# Nanobody substitutions against an Alteromonadaceae ferredoxin

Target ferredoxin: MKHKVKIEPAGLEFEAEEFDSILEAAEKAGIDFPYRCRQGVCTACVCINKNGGKVSYGDMPPVITPDEEEKGYTFCCIGHALSDLVLYHPNIEK

Starting nanobody (VHH), the binder: QVQLVESGGGLVQAGGSLRLSCAASGFTGRIIDMAWYRQAPGKEREWVAAINWELDLTRYADSVKGRFTISRDNAKNTVYLQMNSLKPEDTAVYYCNVLGRDRSQGIPEYWGQGTQVTVSA

Modelled complex:
């Protein structure tokens, strides 16, 4: 199953298979996507989910406070798209 | 030329506190996040804490949660690590690391030279 991921404000789009993390899908599309740990414990891969799209972390969810969850913080290195997504990240550019 | 200058290391007794600073200069782009790593003799370098520059989001290694606090001064491009309740196991060289965004180099990673922290029993 493929989903469309759009990155604002740059306007980049790429497709993400459900079996790939958002980060892996971006890399397959040739997009420079920031990361450090790839394990959901650091801050480098975090985007803001803007459209209420569905993201799954499977059996290894990141530690997210209720306030962070309400803000839409999404750990893209371990998160998998289950719907079309609109994500905010000011440092991801074409 | 990107430069990272760490300061604030030293010798302290167990239970004590230190505050590390890392000033970043020479960027032509933006800071994505800044992080602290540490390396004890004979061990691999390990991540300690990070702060996402845009979101002001912080995260910590389990071994330092509740004792260390990362913070930033955006006007000075400076990150701090407040280290409280120090233990001998915290003895290491502490390194500042910056993940930047640069149009010509993508997402470059930069390291400081390190500052020694020694915690005596």

The site consists mostly of target loops, including Asp32 to Arg36, Val41 to Ala44 and Pro90 to Lys94. Beside them lie the strand residues Val46, Ile48, Tyr73, Phe75 and Tyr88, and the helical Glu68. All three of the binder's CDR loops reach this surface, as do its framework residues Tyr37 and Trp47. Numbering is sequential along each chain and follows no antibody scheme.

All structures and outcomes here are computed, and none has been measured. Each variant is made from the running best, initially the starting nanobody, and compared with it.

## I32P

What does proline do in place of the binder's Ile32, in CDR1?

Prediction: The variant scores about level with the running best and is not kept. Ile32 lies against target Pro34 and Asn91, while proline retains only Asn91. The contact with Pro34 therefore seems dispensable at this position.

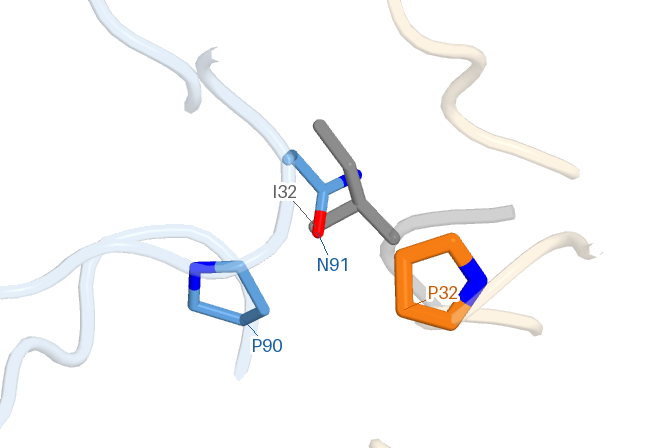
I32P near target Pro90 and Asn91, with the old binder laid onto the new pose, the old side chain gray, the new one orange and target residues blue. Throughout, dashed lines are the polar contacts of just the one model drawn; the text goes by what most predictions agree on, which may be fewer bonds.

## A35W

How does tryptophan fare at the binder's CDR1 position 35?

Prediction: The modelled interaction is essentially unchanged, so alanine stays. Ala35 only grazes target Arg36, whereas tryptophan presses against Arg36 and Cys42 and hydrogen-bonds to Thr43. Binder Asn52 and Arg59 lose their packing against Thr43, which may cancel the gain.

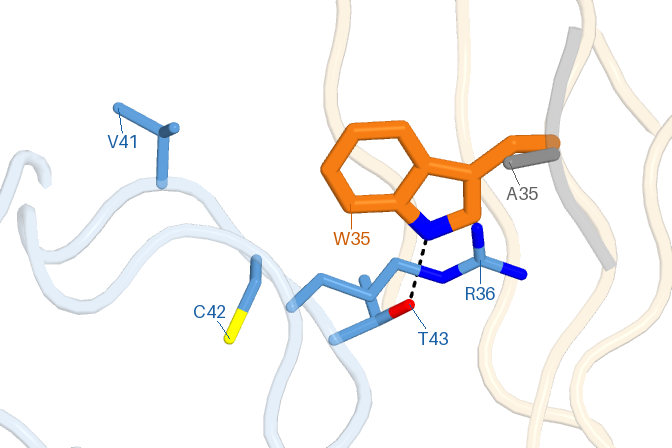
A35W with target Arg36, Val41, Cys42 and Thr43.

## W53R

What follows when the binder's Trp53, in CDR2, becomes arginine?

Prediction: The modelled interface improves, and this variant becomes the running best. Neither side chain makes lasting contact with the target, so direct contacts do not explain the result. Elsewhere, binder Asp33 gains a backbone hydrogen bond to target Arg36, and binder Arg101 lets go of target Asn91.

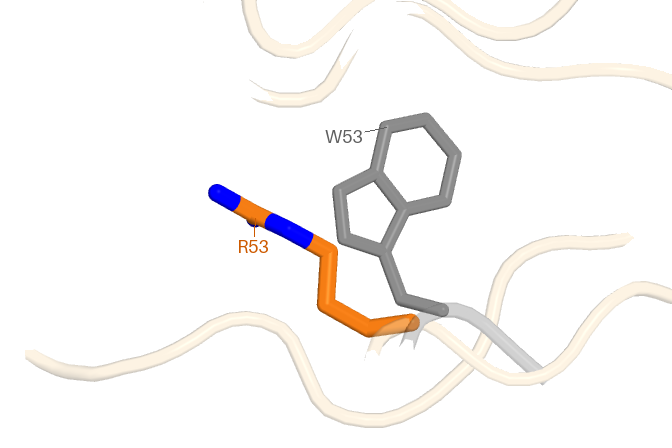
W53R, with no target residue close enough to be drawn.

## D33W and R59N

What if the binder takes tryptophan at CDR1 position 33 and asparagine at CDR2 position 59?

Prediction: The modelled interaction gets much weaker, and both are dropped. Trp33 still lies against target Arg36 and hydrogen-bonds to Thr43, but cannot form aspartate's salt bridge with Arg36. Asn59 reaches only target Val41, giving up arginine's salt bridge with Glu68 and backbone bond to Val63. The lost charge pairs are a likely cause, though the substitutions cannot be judged separately.

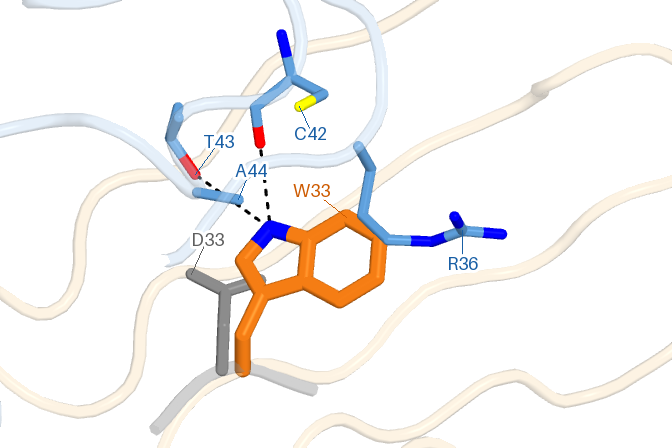
D33W with target Arg36, Cys42, Thr43 and Ala44.

## N97W

How does the binder respond to tryptophan in place of Asn97, in CDR3?

Prediction: This substitution is expected to hurt and is discarded. Asparagine's hydrogen bond to target Arg36 gives way to packing, and binder Asp33 loses its salt bridge to the same arginine. The large ring probably disturbs the polar partners around that charge.

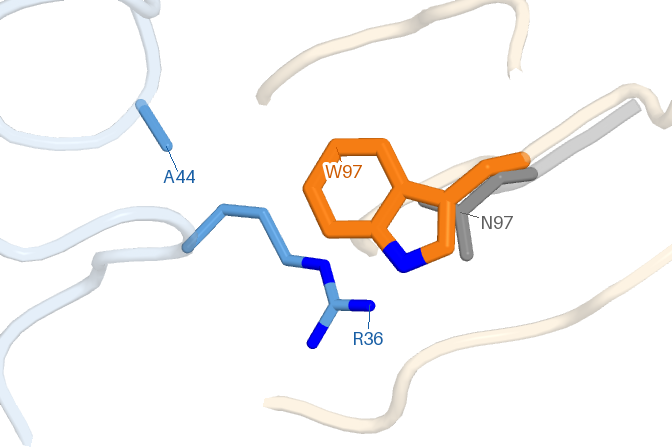
N97W with target Arg36 and Ala44.

## I51Y

Does tyrosine at the binder's CDR2 position 51 make a difference?

Prediction: The variant scores about the same, and Ile51 remains. Both residues merely brush target Thr43, so the added ring and hydroxyl appear to find no useful partner.

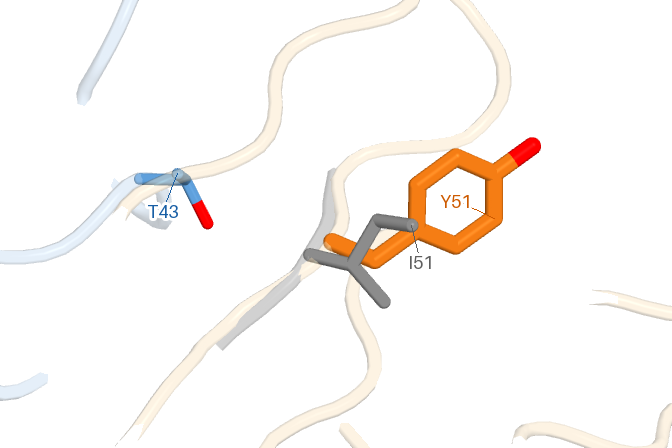
I51Y with target Thr43.

## A35K

What happens with lysine replacing the binder's Ala35, in CDR1?

Prediction: The modelled interface deteriorates, so alanine is retained. Lysine loses even alanine's faint contact with target Arg36, and binder Asp33 loses its packing and backbone bond to that residue. Since tryptophan is tolerated here, a positive charge near Arg36 is a likelier problem than size.

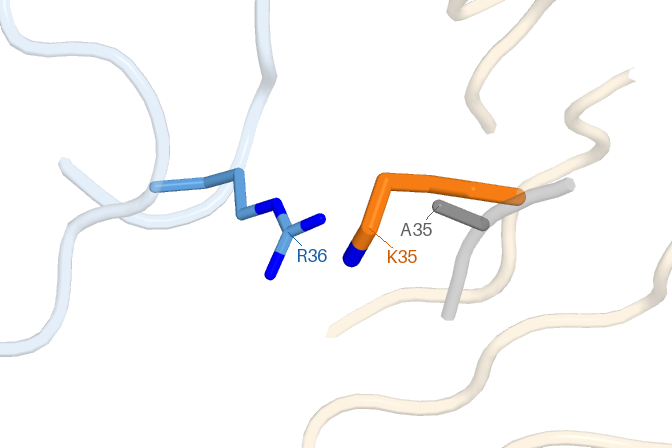
A35K with target Arg36.

## L99Y

How does tyrosine compare with the binder's Leu99, in CDR3?

Prediction: It scores far below the running best and is not adopted. Leucine rests against target Pro34 and Arg36. Tyrosine leaves Pro34, contacts Tyr35, Arg36 and Ala44, and hydrogen-bonds to the Tyr35 backbone. Meanwhile, binder Asp33 loses its backbone bond to target Arg36, and binder Asp56 comes near the like-charged target Asp67. The larger ring may gain its contacts by shifting the surrounding fit.

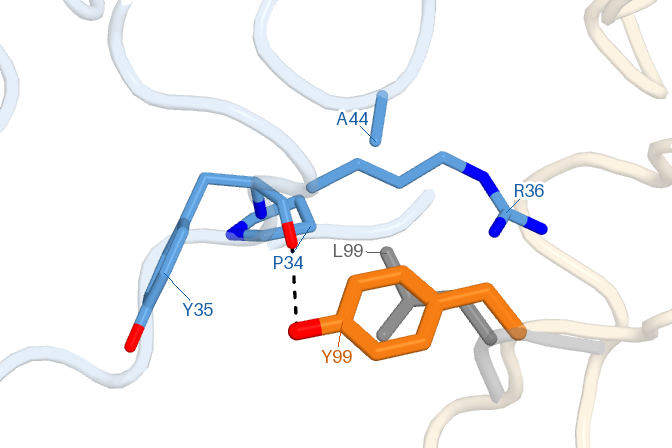
L99Y with target Pro34, Tyr35, Arg36 and Ala44.

## D33N and L99M

What comes of pairing asparagine at the binder's CDR1 position 33 with methionine at CDR3 position 99?

Prediction: The modelled interaction becomes far weaker, and neither is carried forward. Asn33 hydrogen-bonds to target Arg36 and Thr43 but lacks the charge for a salt bridge. Met99 stays against Arg36 while trading target Pro34 for Ala44. Both substitutions roughly preserve size, so charge or shape may matter, but either could be responsible.

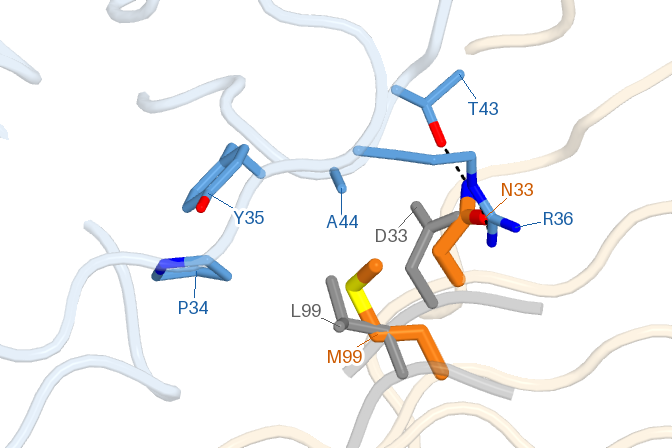
D33N and L99M with target Pro34, Tyr35, Arg36, Thr43 and Ala44.

## I32G

What is the effect of glycine at the binder's CDR1 position 32?

Prediction: The variant scores below the running best, so Ile32 stays. Glycine gives up target Pro34 and scarcely reaches Asn91, and binder Arg30 loses its hydrogen bond to Asn91. Proline, which is tolerated, keeps the Asn91 packing, suggesting that this contact or a less flexible loop is what counts.

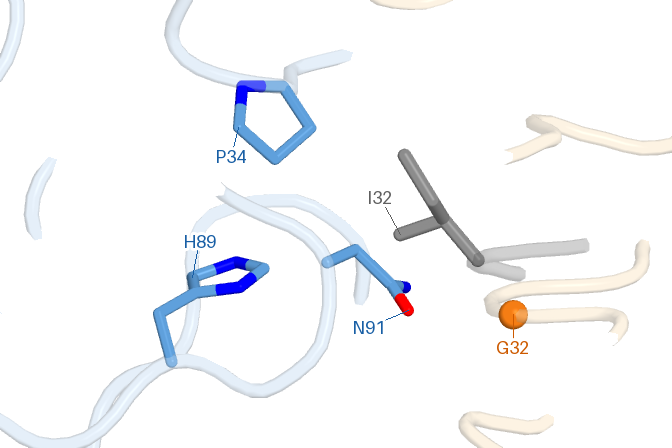
I32G with target Pro34, His89 and Asn91.

## D33T and N97L

How does the binder fare with threonine at CDR1 position 33 and leucine at CDR3 position 97?

Prediction: Together they are expected to hurt, and both are set aside. Thr33 hydrogen-bonds to target Thr43 and the backbone of Cys42 and Ala44, but loses Arg36. Leu97 lies against Arg36 without asparagine's hydrogen bond. The arginine thus loses polar partners, a plausible cost that cannot be pinned on either substitution.

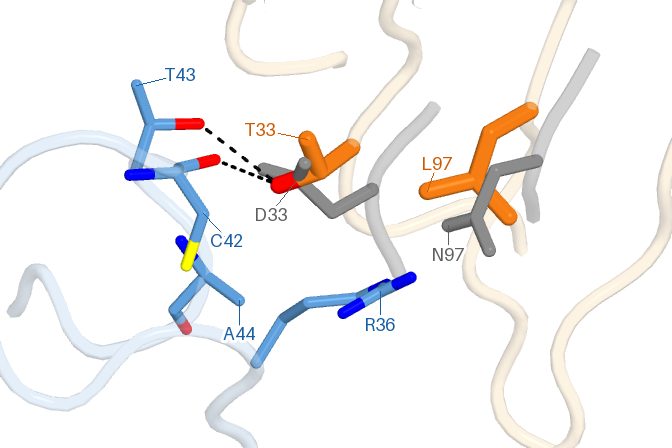
D33T and N97L with target Arg36, Cys42, Thr43 and Ala44.

## A50D and R59L

What do aspartate at position 50 and leucine at position 59 do in the binder's CDR2?

Prediction: The modelled interface gets worse, and the running best stands. Ala50 simply rests against target Thr43, while aspartate adds hydrogen bonds to it and a salt bridge with Arg36. Leu59 contacts target Cys42, Thr43 and Phe75 but forfeits arginine's bonds to Glu68 and Val63. That loss may outweigh the gains, or burying Asp50 may itself be costly.

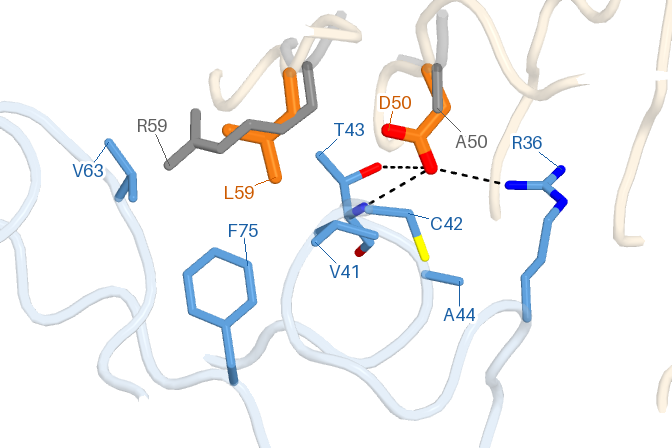
A50D and R59L with target Arg36, Val41, Cys42, Thr43, Ala44, Val63 and Phe75.

## L57F

What changes when the binder's Leu57, in CDR2, becomes phenylalanine?

Prediction: The modelled interaction gets stronger, making this the running best, with Arg53 retained. Phenylalanine keeps leucine's contacts with target Thr43, Val46, Glu68 and Tyr73 and also reaches Phe75. Nearby, binder Leu55 gains target Cys47 and Tyr88. An aromatic ring probably fills this largely hydrophobic patch more completely.

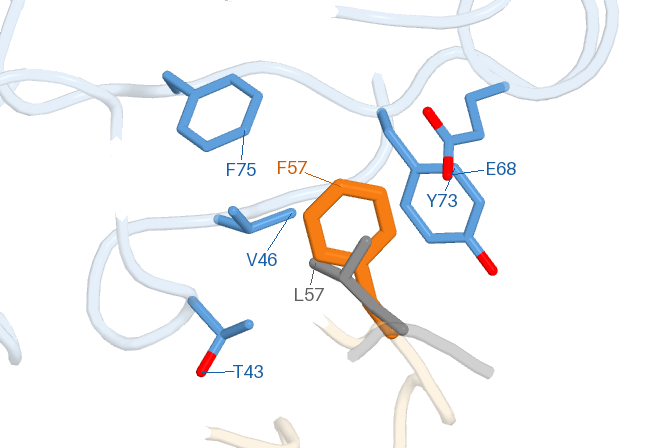
L57F with target Thr43, Val46, Glu68, Tyr73 and Phe75.

## R30K

How does lysine compare with the binder's Arg30, in CDR1?

Prediction: The two score about alike, so arginine stays. Both lie against target Asn91 and hydrogen-bond to the Pro90 backbone. Lysine exchanges a hydrogen bond to Asn91 for a salt bridge with Glu93, apparently an even trade.

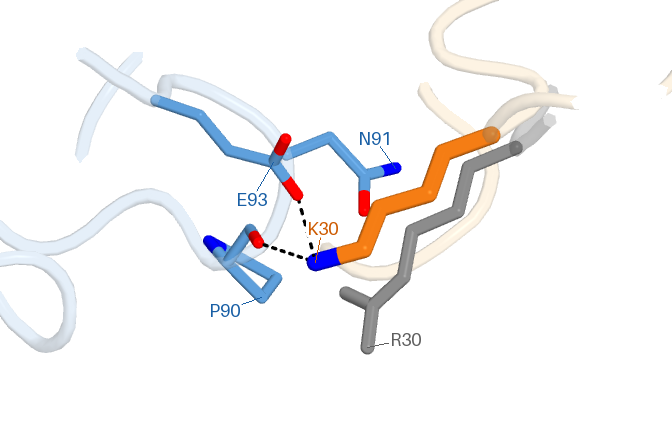
R30K with target Pro90, Asn91 and Glu93.

## R30K and N52L

What if lysine at the binder's CDR1 position 30 comes with leucine at CDR2 position 52?

Prediction: The pair scores above the running best and takes its place. Leu52 replaces asparagine's hydrogen bond to the target's Thr43 backbone with packing against Thr43 and Val46. Lys30 keeps arginine's bond to target Pro90, loses the one to Asn91, and adds packing and a backbone bond to Glu93. Because R30K alone is neutral, the gain likely comes from leucine extending the hydrophobic contact, though the two could cooperate.

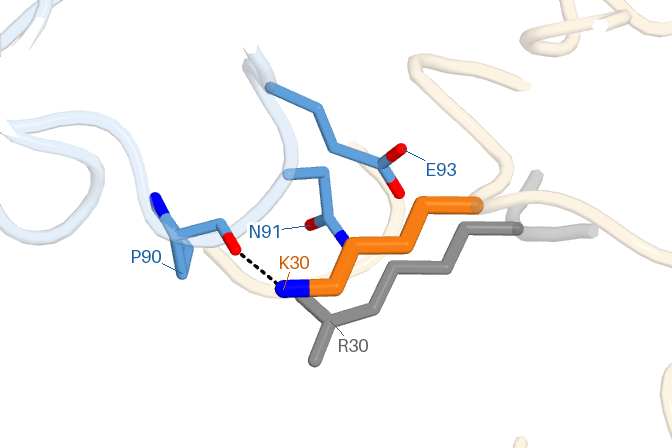
R30K with target Pro90, Asn91 and Glu93.

## G29M and L52V

What results from methionine at the binder's CDR1 position 29 and valine at CDR2 position 52?

Prediction: The modelled interaction weakens, and neither is kept. Gly29 skims target Glu93, while methionine finds no stable contact. The shorter Val52 holds target Thr43 but no longer reaches Val46. Lost reach is a reasonable explanation, although replacing a flexible glycine could also contribute.

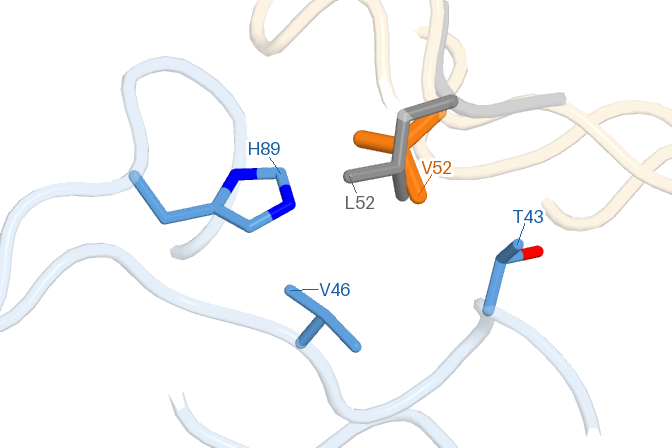
L52V with target Thr43, Val46 and His89.

## The overall best and what the target wants

The overall best carries R30K, N52L, W53R and L57F. It scores far above the starting nanobody, and its interface is predicted with confidence.

Final sequence: QVQLVESGGGLVQAGGSLRLSCAASGFTGKIIDMAWYRQAPGKEREWVAAILRELDFTRYADSVKGRFTISRDNAKNTVYLQMNSLKPEDTAVYYCNVLGRDRSQGIPEYWGQGTQVTVSA

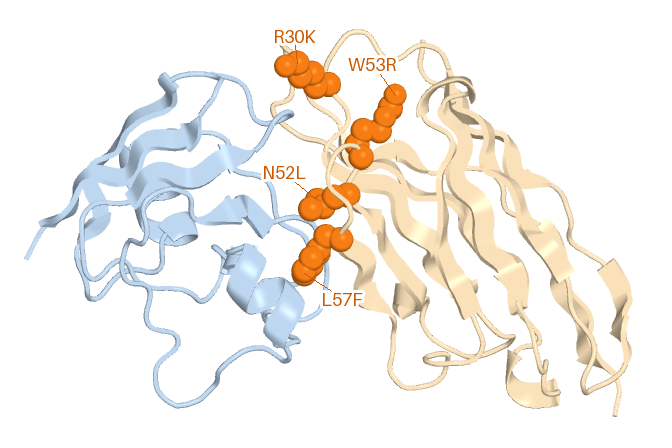
The whole final complex, with the target pale blue, the binder pale orange and side chains that differ from the start as orange spheres.

The predictions favor hydrophobic side chains with enough reach to cover the target's Val46, Tyr73 and Phe75 patch: leucine at binder position 52 and phenylalanine at 57, alongside Leu55. They also prefer arginine to tryptophan at 53, for reasons the contacts leave open.

Around target Arg36, they favor keeping the binder's acidic Asp33, polar Asn97 and aliphatic Leu99, with Glu109 supplying another salt bridge. Binder Arg59 suits target Glu68. Every variant replacing Asp33 or Arg59 scores lower, although each carries a second substitution. Near target Asn91, either arginine or lysine serves at binder position 30, and either isoleucine or proline at 32.

The predictions argue against large aromatics at binder positions 97 and 99, lysine at 35 and glycine at 32. Extra contacts alone are not expected to help when they displace the pairings already in place.